Researcher: The target is an acyl-CoA thioesterase domain-containing protein from Henriciella sp., possibly just one domain: MTKDAGLTDSLPDLQIKAPGDAVAKLPEGADESVLSALIIRAMQAHADSLAEARQARTVSVSLDMTGKPFAGGEVSLRSKVDRQTRTIIFMGGELCVQGDVIQKATAIFRLTEAG

The starting design is a 77-residue minibinder: MDAWEIYRDRLAKIFGVESKKEADEIHDQFLHYYLVGELNLNDPAARRFKEKFNNLSEEKKQLGIKAVKEYTKLMMQ

Predicted structure:
């Protein structure tokens, strides 16, 4: 009996081009849970790039779907730091296809000492 | 106007501090405490914040909590 890939095997890889700039390729029919997972992972990677010797751990994430359709293909994941304190990052993110914003996100990360 | 500065200045009035450096420190530590639920007491800034916060009246504590809650909501828009 073959076991089909687990959840992680079904998620596309993120290609990090620079902090706050990632791409992924999605199959047709990818649902909103896949999109949400990708933008969360992209923002996590961006926050990780800012953490240096610390760890960026999620405090809160908010997602907003724009209602625009998505038929698969390459997506652009962009994020920016809206505010960074010594221990907190407020981050905004967008998942886009061909210039159309499909999903918006905001996130709060805390920076903790690596342990 | 920068939301950080607006809420920092509100916290400065609540805590009774005049220095912008001290007010920034209070805003930073209060926000961390509100969002994380704890302070890193190995950090002198966190200890200074804890002392000042514990010395506030309950009314001022609640005004401070409201301020950081409002700031957080604004930043999550």
């Amino acid at each position: 009996m073959t076991k089909d890939a687990g959840l992680t095997d079904s998620l596309p890889d993120l290609q990090i081009k620079a902090p706050g700039d990632a791409v992924a390729k999605l199959p047709e029919g990818a649902d909103e849970s896949v999109l949400s997972a990708l933008i969360i992972r992209a923002m996590q990677a961006h926050a990780d790039s800012l953490a240096e010797a610390r760890q960026a751990r999620t405090v809160s994430v908010s997602l907003d779907m724009t209602g625009k359709p998505f038929a698969g293909g390459e997506v652009s994941l962009r994020s920016k730091v809206d505010r960074q304190t010594r221990t907190i990052i407020f981050m905004g993110g967008e998942l886009c296809v061909q210039g159309d914003v499909i999903q918006k996100a905001t996130a709060i990360f805390r920076l903790t000492e690596a342990g | 106007m920068d939301a950080w500065e607006i809420y920092r200045d509100r916290l400065a009035k609540i805590f009774g501090v005049e220095s912008k450096k001290e007010a920034d420190e209070i805003h930073d530590q209060f926000l961390h405490y509100y969002l994380v639920g704890e302070l890193n007491l190995n950090d002198p800034a966190a200890r200074r914040f804890k002392e000042k916060f514990n010395n506030l009246s309950e009314e001022k504590k609640q005004l401070g909590i409201k301020a950081v809650k409002e700031y957080t909501k604004l930043m999550m828009q």

Where do they meet?

Modeller: On target strands bearing Ile88, Phe90, Ile108, Arg83 and Arg110, and at the target's Thr85–Arg86–Thr87 loop. Binder helices 2 and 4 supply most contacts. Every structure and effect here is computed, by comparing predicted interfaces, and none is measured. Each replacement is made in the best binder so far, the template.

Researcher: Binder loop residue Glu38 grazes target Arg110. Any binding penalty from p.Glu38Asp?

Modeller: Yes, a predicted penalty, and no reliable pose emerges. Aspartate keeps the charge but is one carbon shorter, so it may not reach the arginine.

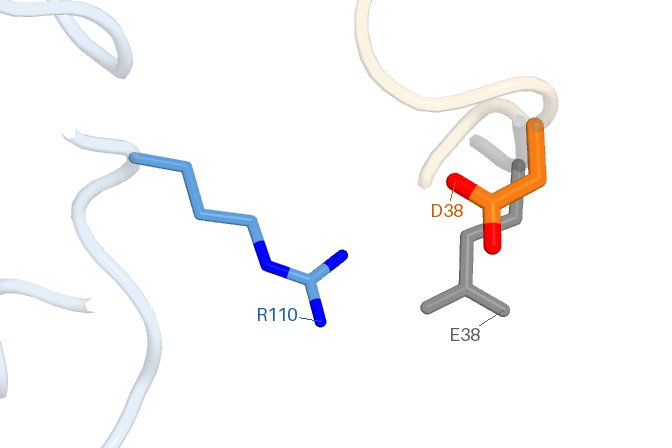
The p.Glu38Asp replacement beside target Arg110, with the old side chain gray, the new one orange and target residues blue. These views use one predicted model apiece and draw its polar contacts as dashes; the description keeps to bonds found in a majority of the models.

Researcher: Asn40, in the same loop, has no steady target contact. Does p.Asn40Asp undermine what the template already does well?

Modeller: No, it is predicted to build on it, and becomes the template. Asp40 rests against target Thr112 and hydrogen-bonds to the backbone of Glu113, probably because a carboxylate accepts such bonds well. Elsewhere, binder Asp28 gains bonds to target Thr87, while His32, Met75 and Met76 each give up a contact.

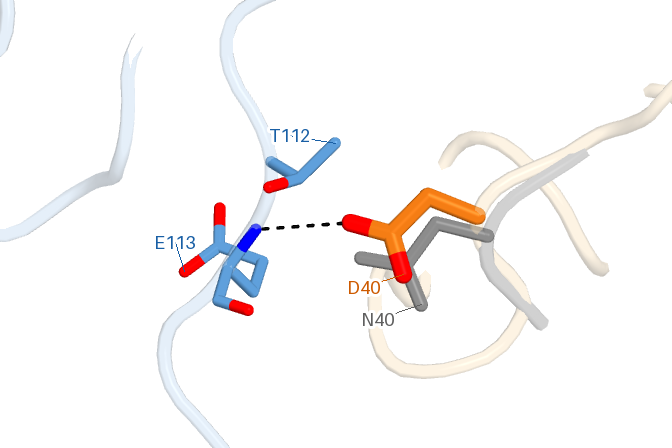
The p.Asn40Asp replacement near target Thr112 and Glu113, with the old binder laid onto the new pose.

Researcher: Its neighbour Leu41 also lacks a lasting target contact. Describe the binding consequence of p.Leu41Glu.

Modeller: Decline. The predicted drop is large, and the pose becomes uncertain. Target contacts don't explain it; perhaps the leucine anchors the binder's own loop.

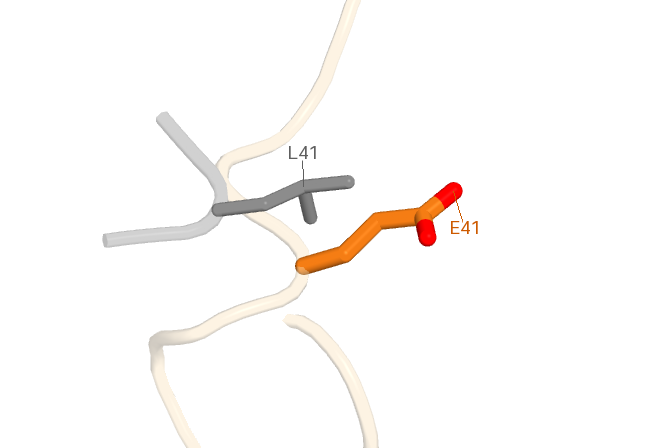
The p.Leu41Glu replacement, with no target residue close enough to draw.

Researcher: Asp28, on helix 2, hydrogen-bonds to target Thr85 and Thr87 and to the backbone of Arg86 and Thr87. Is p.Asp28Gln favourable or unfavourable?

Modeller: Neither; it looks neutral in the prediction, so Asp28 stays. Gln28 only leans on Thr85, and the pose shifts. Binder Leu31 and His32 lose contacts, while new ones form from His32 to target Thr87, Met75 to Asp82 and Met76 to Ser60. These may offset the missing hydrogen bonds.

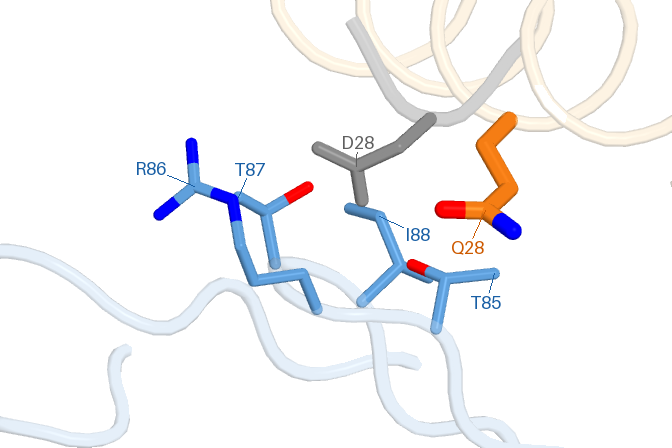
The p.Asp28Gln replacement beside target Thr85, Arg86, Thr87 and Ile88.

Researcher: Leu31, on that helix, sits against target Ile88 and Phe90. Should p.Leu31Lys be considered a downgrade?

Modeller: Yes, a steep predicted downgrade, with no dependable pose. Lysine probably brings a charge onto a greasy patch, where shedding its water is costly.

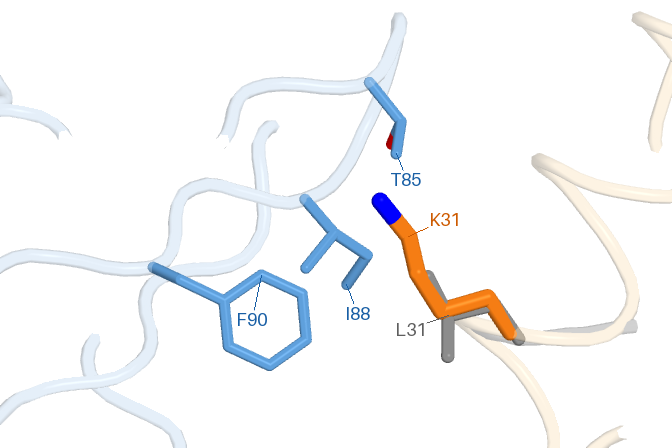
The p.Leu31Lys variant laid onto the earlier pose, near target Thr85, Ile88 and Phe90.

Researcher: Gln29, also on helix 2, just brushes target Arg86 and Thr87. Any penalty from p.Gln29Ser?

Modeller: Yes, a modelled penalty. Ser29 skims only Arg86, and binder Asp28 loses its hold on target Thr87, although Met75 regains target Asp82. Glutamine may help seat this part of the helix against the target loop.

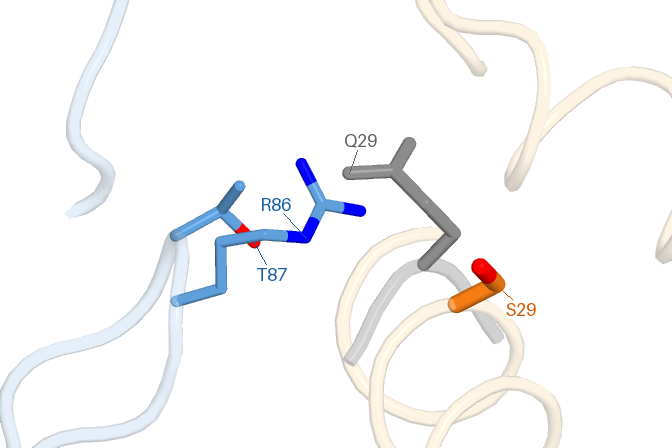
The p.Gln29Ser replacement beside target Arg86 and Thr87.

Researcher: Further along helix 2, Val36 lies against target Arg110. Does p.Val36Leu undermine the template?

Modeller: Yes, it is predicted to undermine it severely, leaving the placement unresolved. Leucine is hydrophobic too, but longer, and the space may fit only a compact side chain.

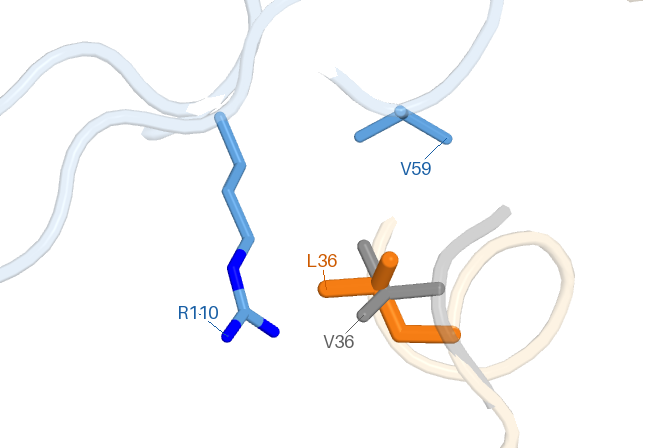
The p.Val36Leu replacement near target Val59 and Arg110.

Researcher: Leu74, on helix 4, makes no consistent target contact. A verdict on p.Leu74Glu?

Modeller: Decline, and a large one as computed, without a trustworthy pose. The interface offers no explanation, but a charge here might disrupt packing between the binder's helices.

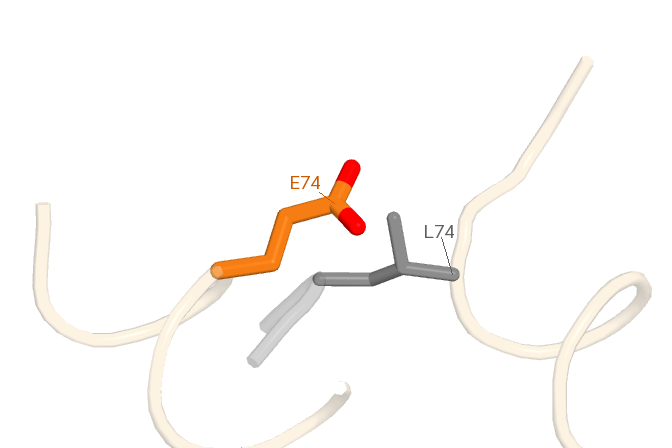
The p.Leu74Glu replacement, with no target residue within drawing range.

Researcher: Back to Leu31, which covers target Ile88 and Phe90. Is p.Leu31Tyr favourable or unfavourable?

Modeller: Strongly unfavourable by prediction, with no clear pose. The rigid ring and its hydroxyl may not fit. Together with the lysine result, this suggests a need for a medium-sized, nonpolar side chain.

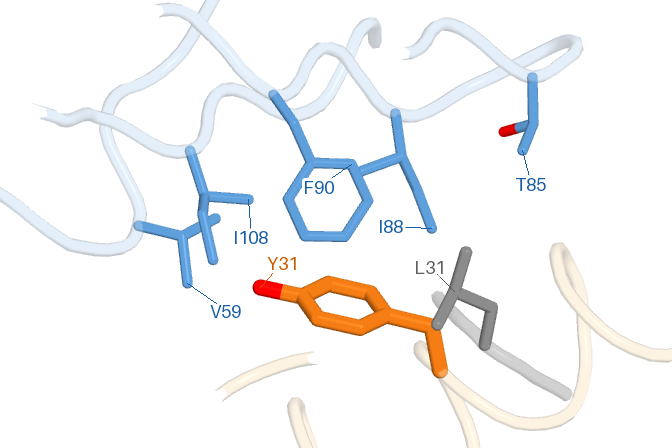
The p.Leu31Tyr replacement among target Val59, Thr85, Ile88, Phe90 and Ile108.

Researcher: In the template, Asp2, near the binder's N-terminus, forms a salt bridge with target Arg83. Is p.Asp2Ser a downgrade?

Modeller: Yes, a major predicted downgrade, and the binder finds no settled position. Serine is uncharged, so losing the ion pair is the likely cause.

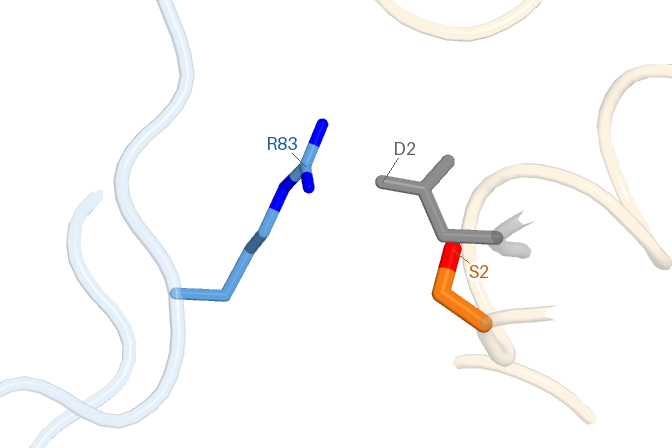
The p.Asp2Ser replacement beside target Arg83.

Researcher: Met75, on helix 4, nestles against target Arg83 and Phe90. Any penalty from p.Met75Glu?

Modeller: None; it's a predicted bonus, and this design becomes the template. Glu75 touches the same two residues, so the contacts alone don't explain the gain. Its carbon stem may preserve the packing while its charge complements the arginine, though no salt bridge appears.

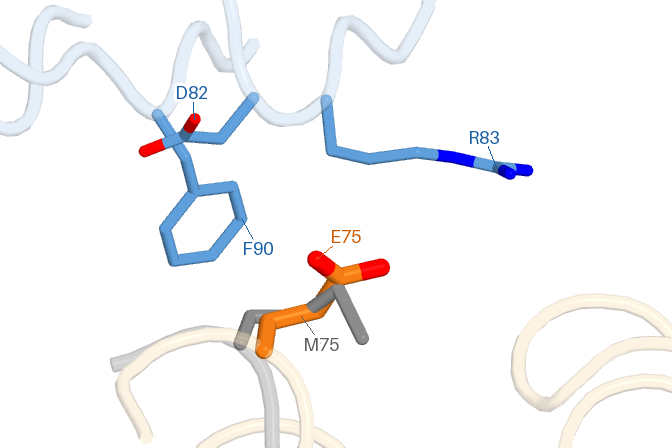
The p.Met75Glu replacement near target Asp82, Arg83 and Phe90.

Researcher: Val36 still rests on target Arg110. Does p.Val36Glu undermine the template?

Modeller: Yes, heavily in the prediction, with no credible pose. An acid beside an arginine is evidently not enough. Glutamate, like leucine, is longer than valine, so shape may matter more than charge here.

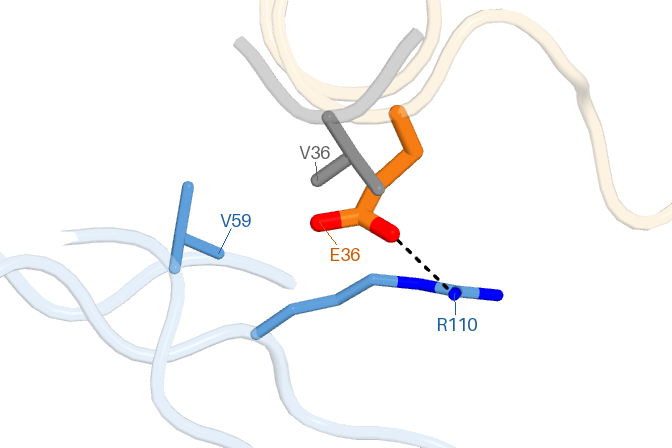
The p.Val36Glu replacement near target Val59 and Arg110.

Researcher: Gln29 still only grazes target Arg86 and Thr87. A verdict on p.Gln29Met?

Modeller: Decline, a sharp one as modelled. Met29 brushes the same pair, but binder Asp28 loses its packing on Arg86 and its bonds to the backbone of both. Serine also disturbed Asp28, so glutamine's length and amide together may support its neighbour. That is an incomplete explanation, since p.Asp28Gln gave up such bonds at no apparent cost.

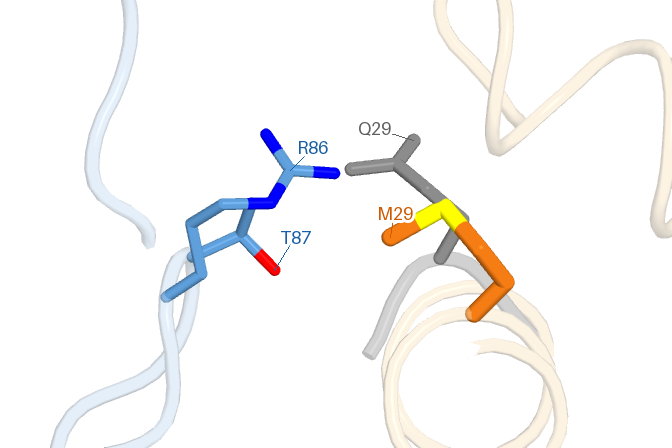
The p.Gln29Met replacement beside target Arg86 and Thr87.

Researcher: In the current template, Glu38 makes a salt bridge with target Arg110. Is p.Glu38Lys favourable or unfavourable?

Modeller: Very unfavourable for predicted binding, and the pose is left in doubt. Lysine presumably turns attraction into repulsion. Given the aspartate result, this position seems to need both negative charge and reach.

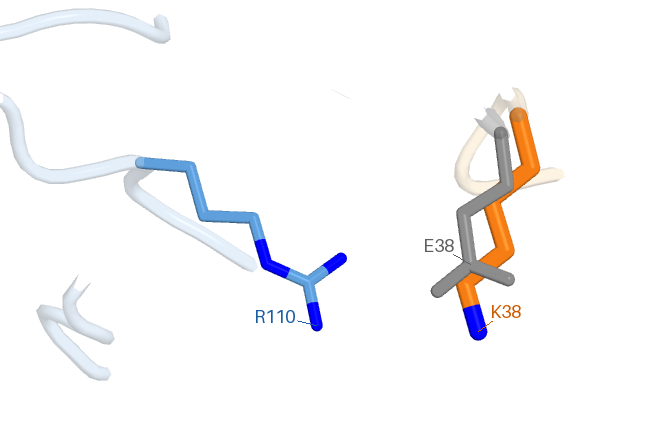
The p.Glu38Lys replacement beside target Arg110.

Researcher: His32, on helix 2, hydrogen-bonds to target Thr87 and touches Ile88 and Arg110. Is p.His32Tyr a downgrade?

Modeller: No, a large predicted upgrade, and it becomes the template. Tyr32 lies against all three residues and hydrogen-bonds to Arg110 instead of Thr87. The larger ring probably covers this surface more fully while offering the arginine a polar partner.

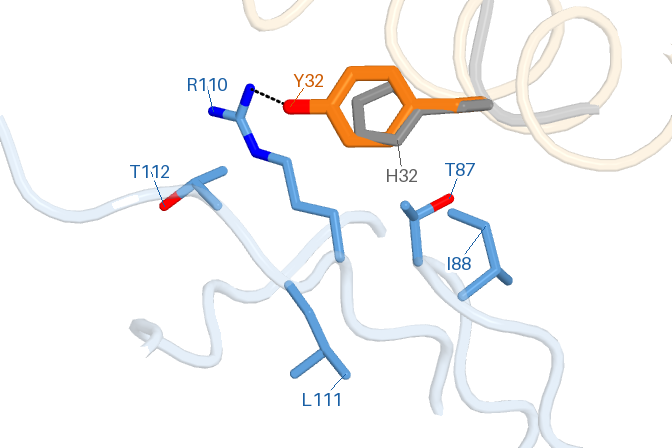
The p.His32Tyr replacement among target Thr87, Ile88, Arg110, Leu111 and Thr112.

Researcher: Lys52, on helix 3, has no regular contact with the target. Any penalty from p.Lys52Tyr?

Modeller: None predicted, and no bonus either, so Lys52 stays. Tyr52 makes no steady contact either, and probably lies too far from the interface to matter.

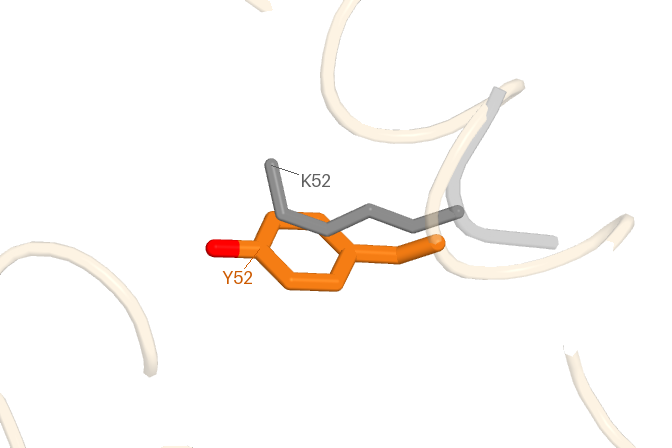
The p.Lys52Tyr replacement, with no target residue near enough to show.

Researcher: Which design comes out best overall?

Modeller: The one carrying p.Asn40Asp, p.Met75Glu and p.His32Tyr. Its interface is confidently modelled, and it is predicted to bind far better than the start: MDAWEIYRDRLAKIFGVESKKEADEIHDQFLYYYLVGELDLNDPAARRFKEKFNNLSEEKKQLGIKAVKEYTKLEMQ

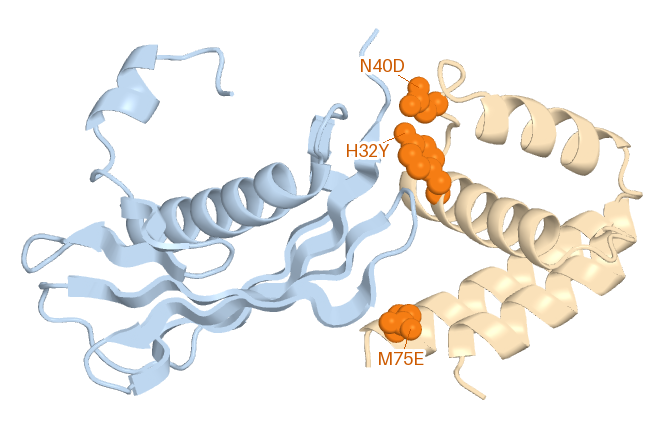
The whole final complex, with the target pale blue, the binder pale orange and side chains that differ from the start as orange spheres.

Researcher: What does this target want from a binder?

Modeller: The predictions favour a snug hydrophobic centre with acids around it. Binder Leu31, Leu35 and Met76 cover the patch formed by target Ile88, Phe90 and Ile108, though only Leu31 was varied. Target Arg110 is best served by tyrosine at binder position 32, compact valine at 36 and long, acidic glutamate at 38. Near target Arg83, the predictions favour Asp2 and Glu75, and Asp40 suits the backbone of target Glu113. At the target's Thr85–Thr87 loop, binder position 28 accepts aspartate or glutamine, while 29 does best as glutamine.

They disfavour charge or a bulky ring at binder position 31, longer side chains at 36, a shortened or reversed charge at 38, and loss of the acid at 2. They also argue against turning Leu41 or Leu74 into glutamate, even though neither steadily touches the target.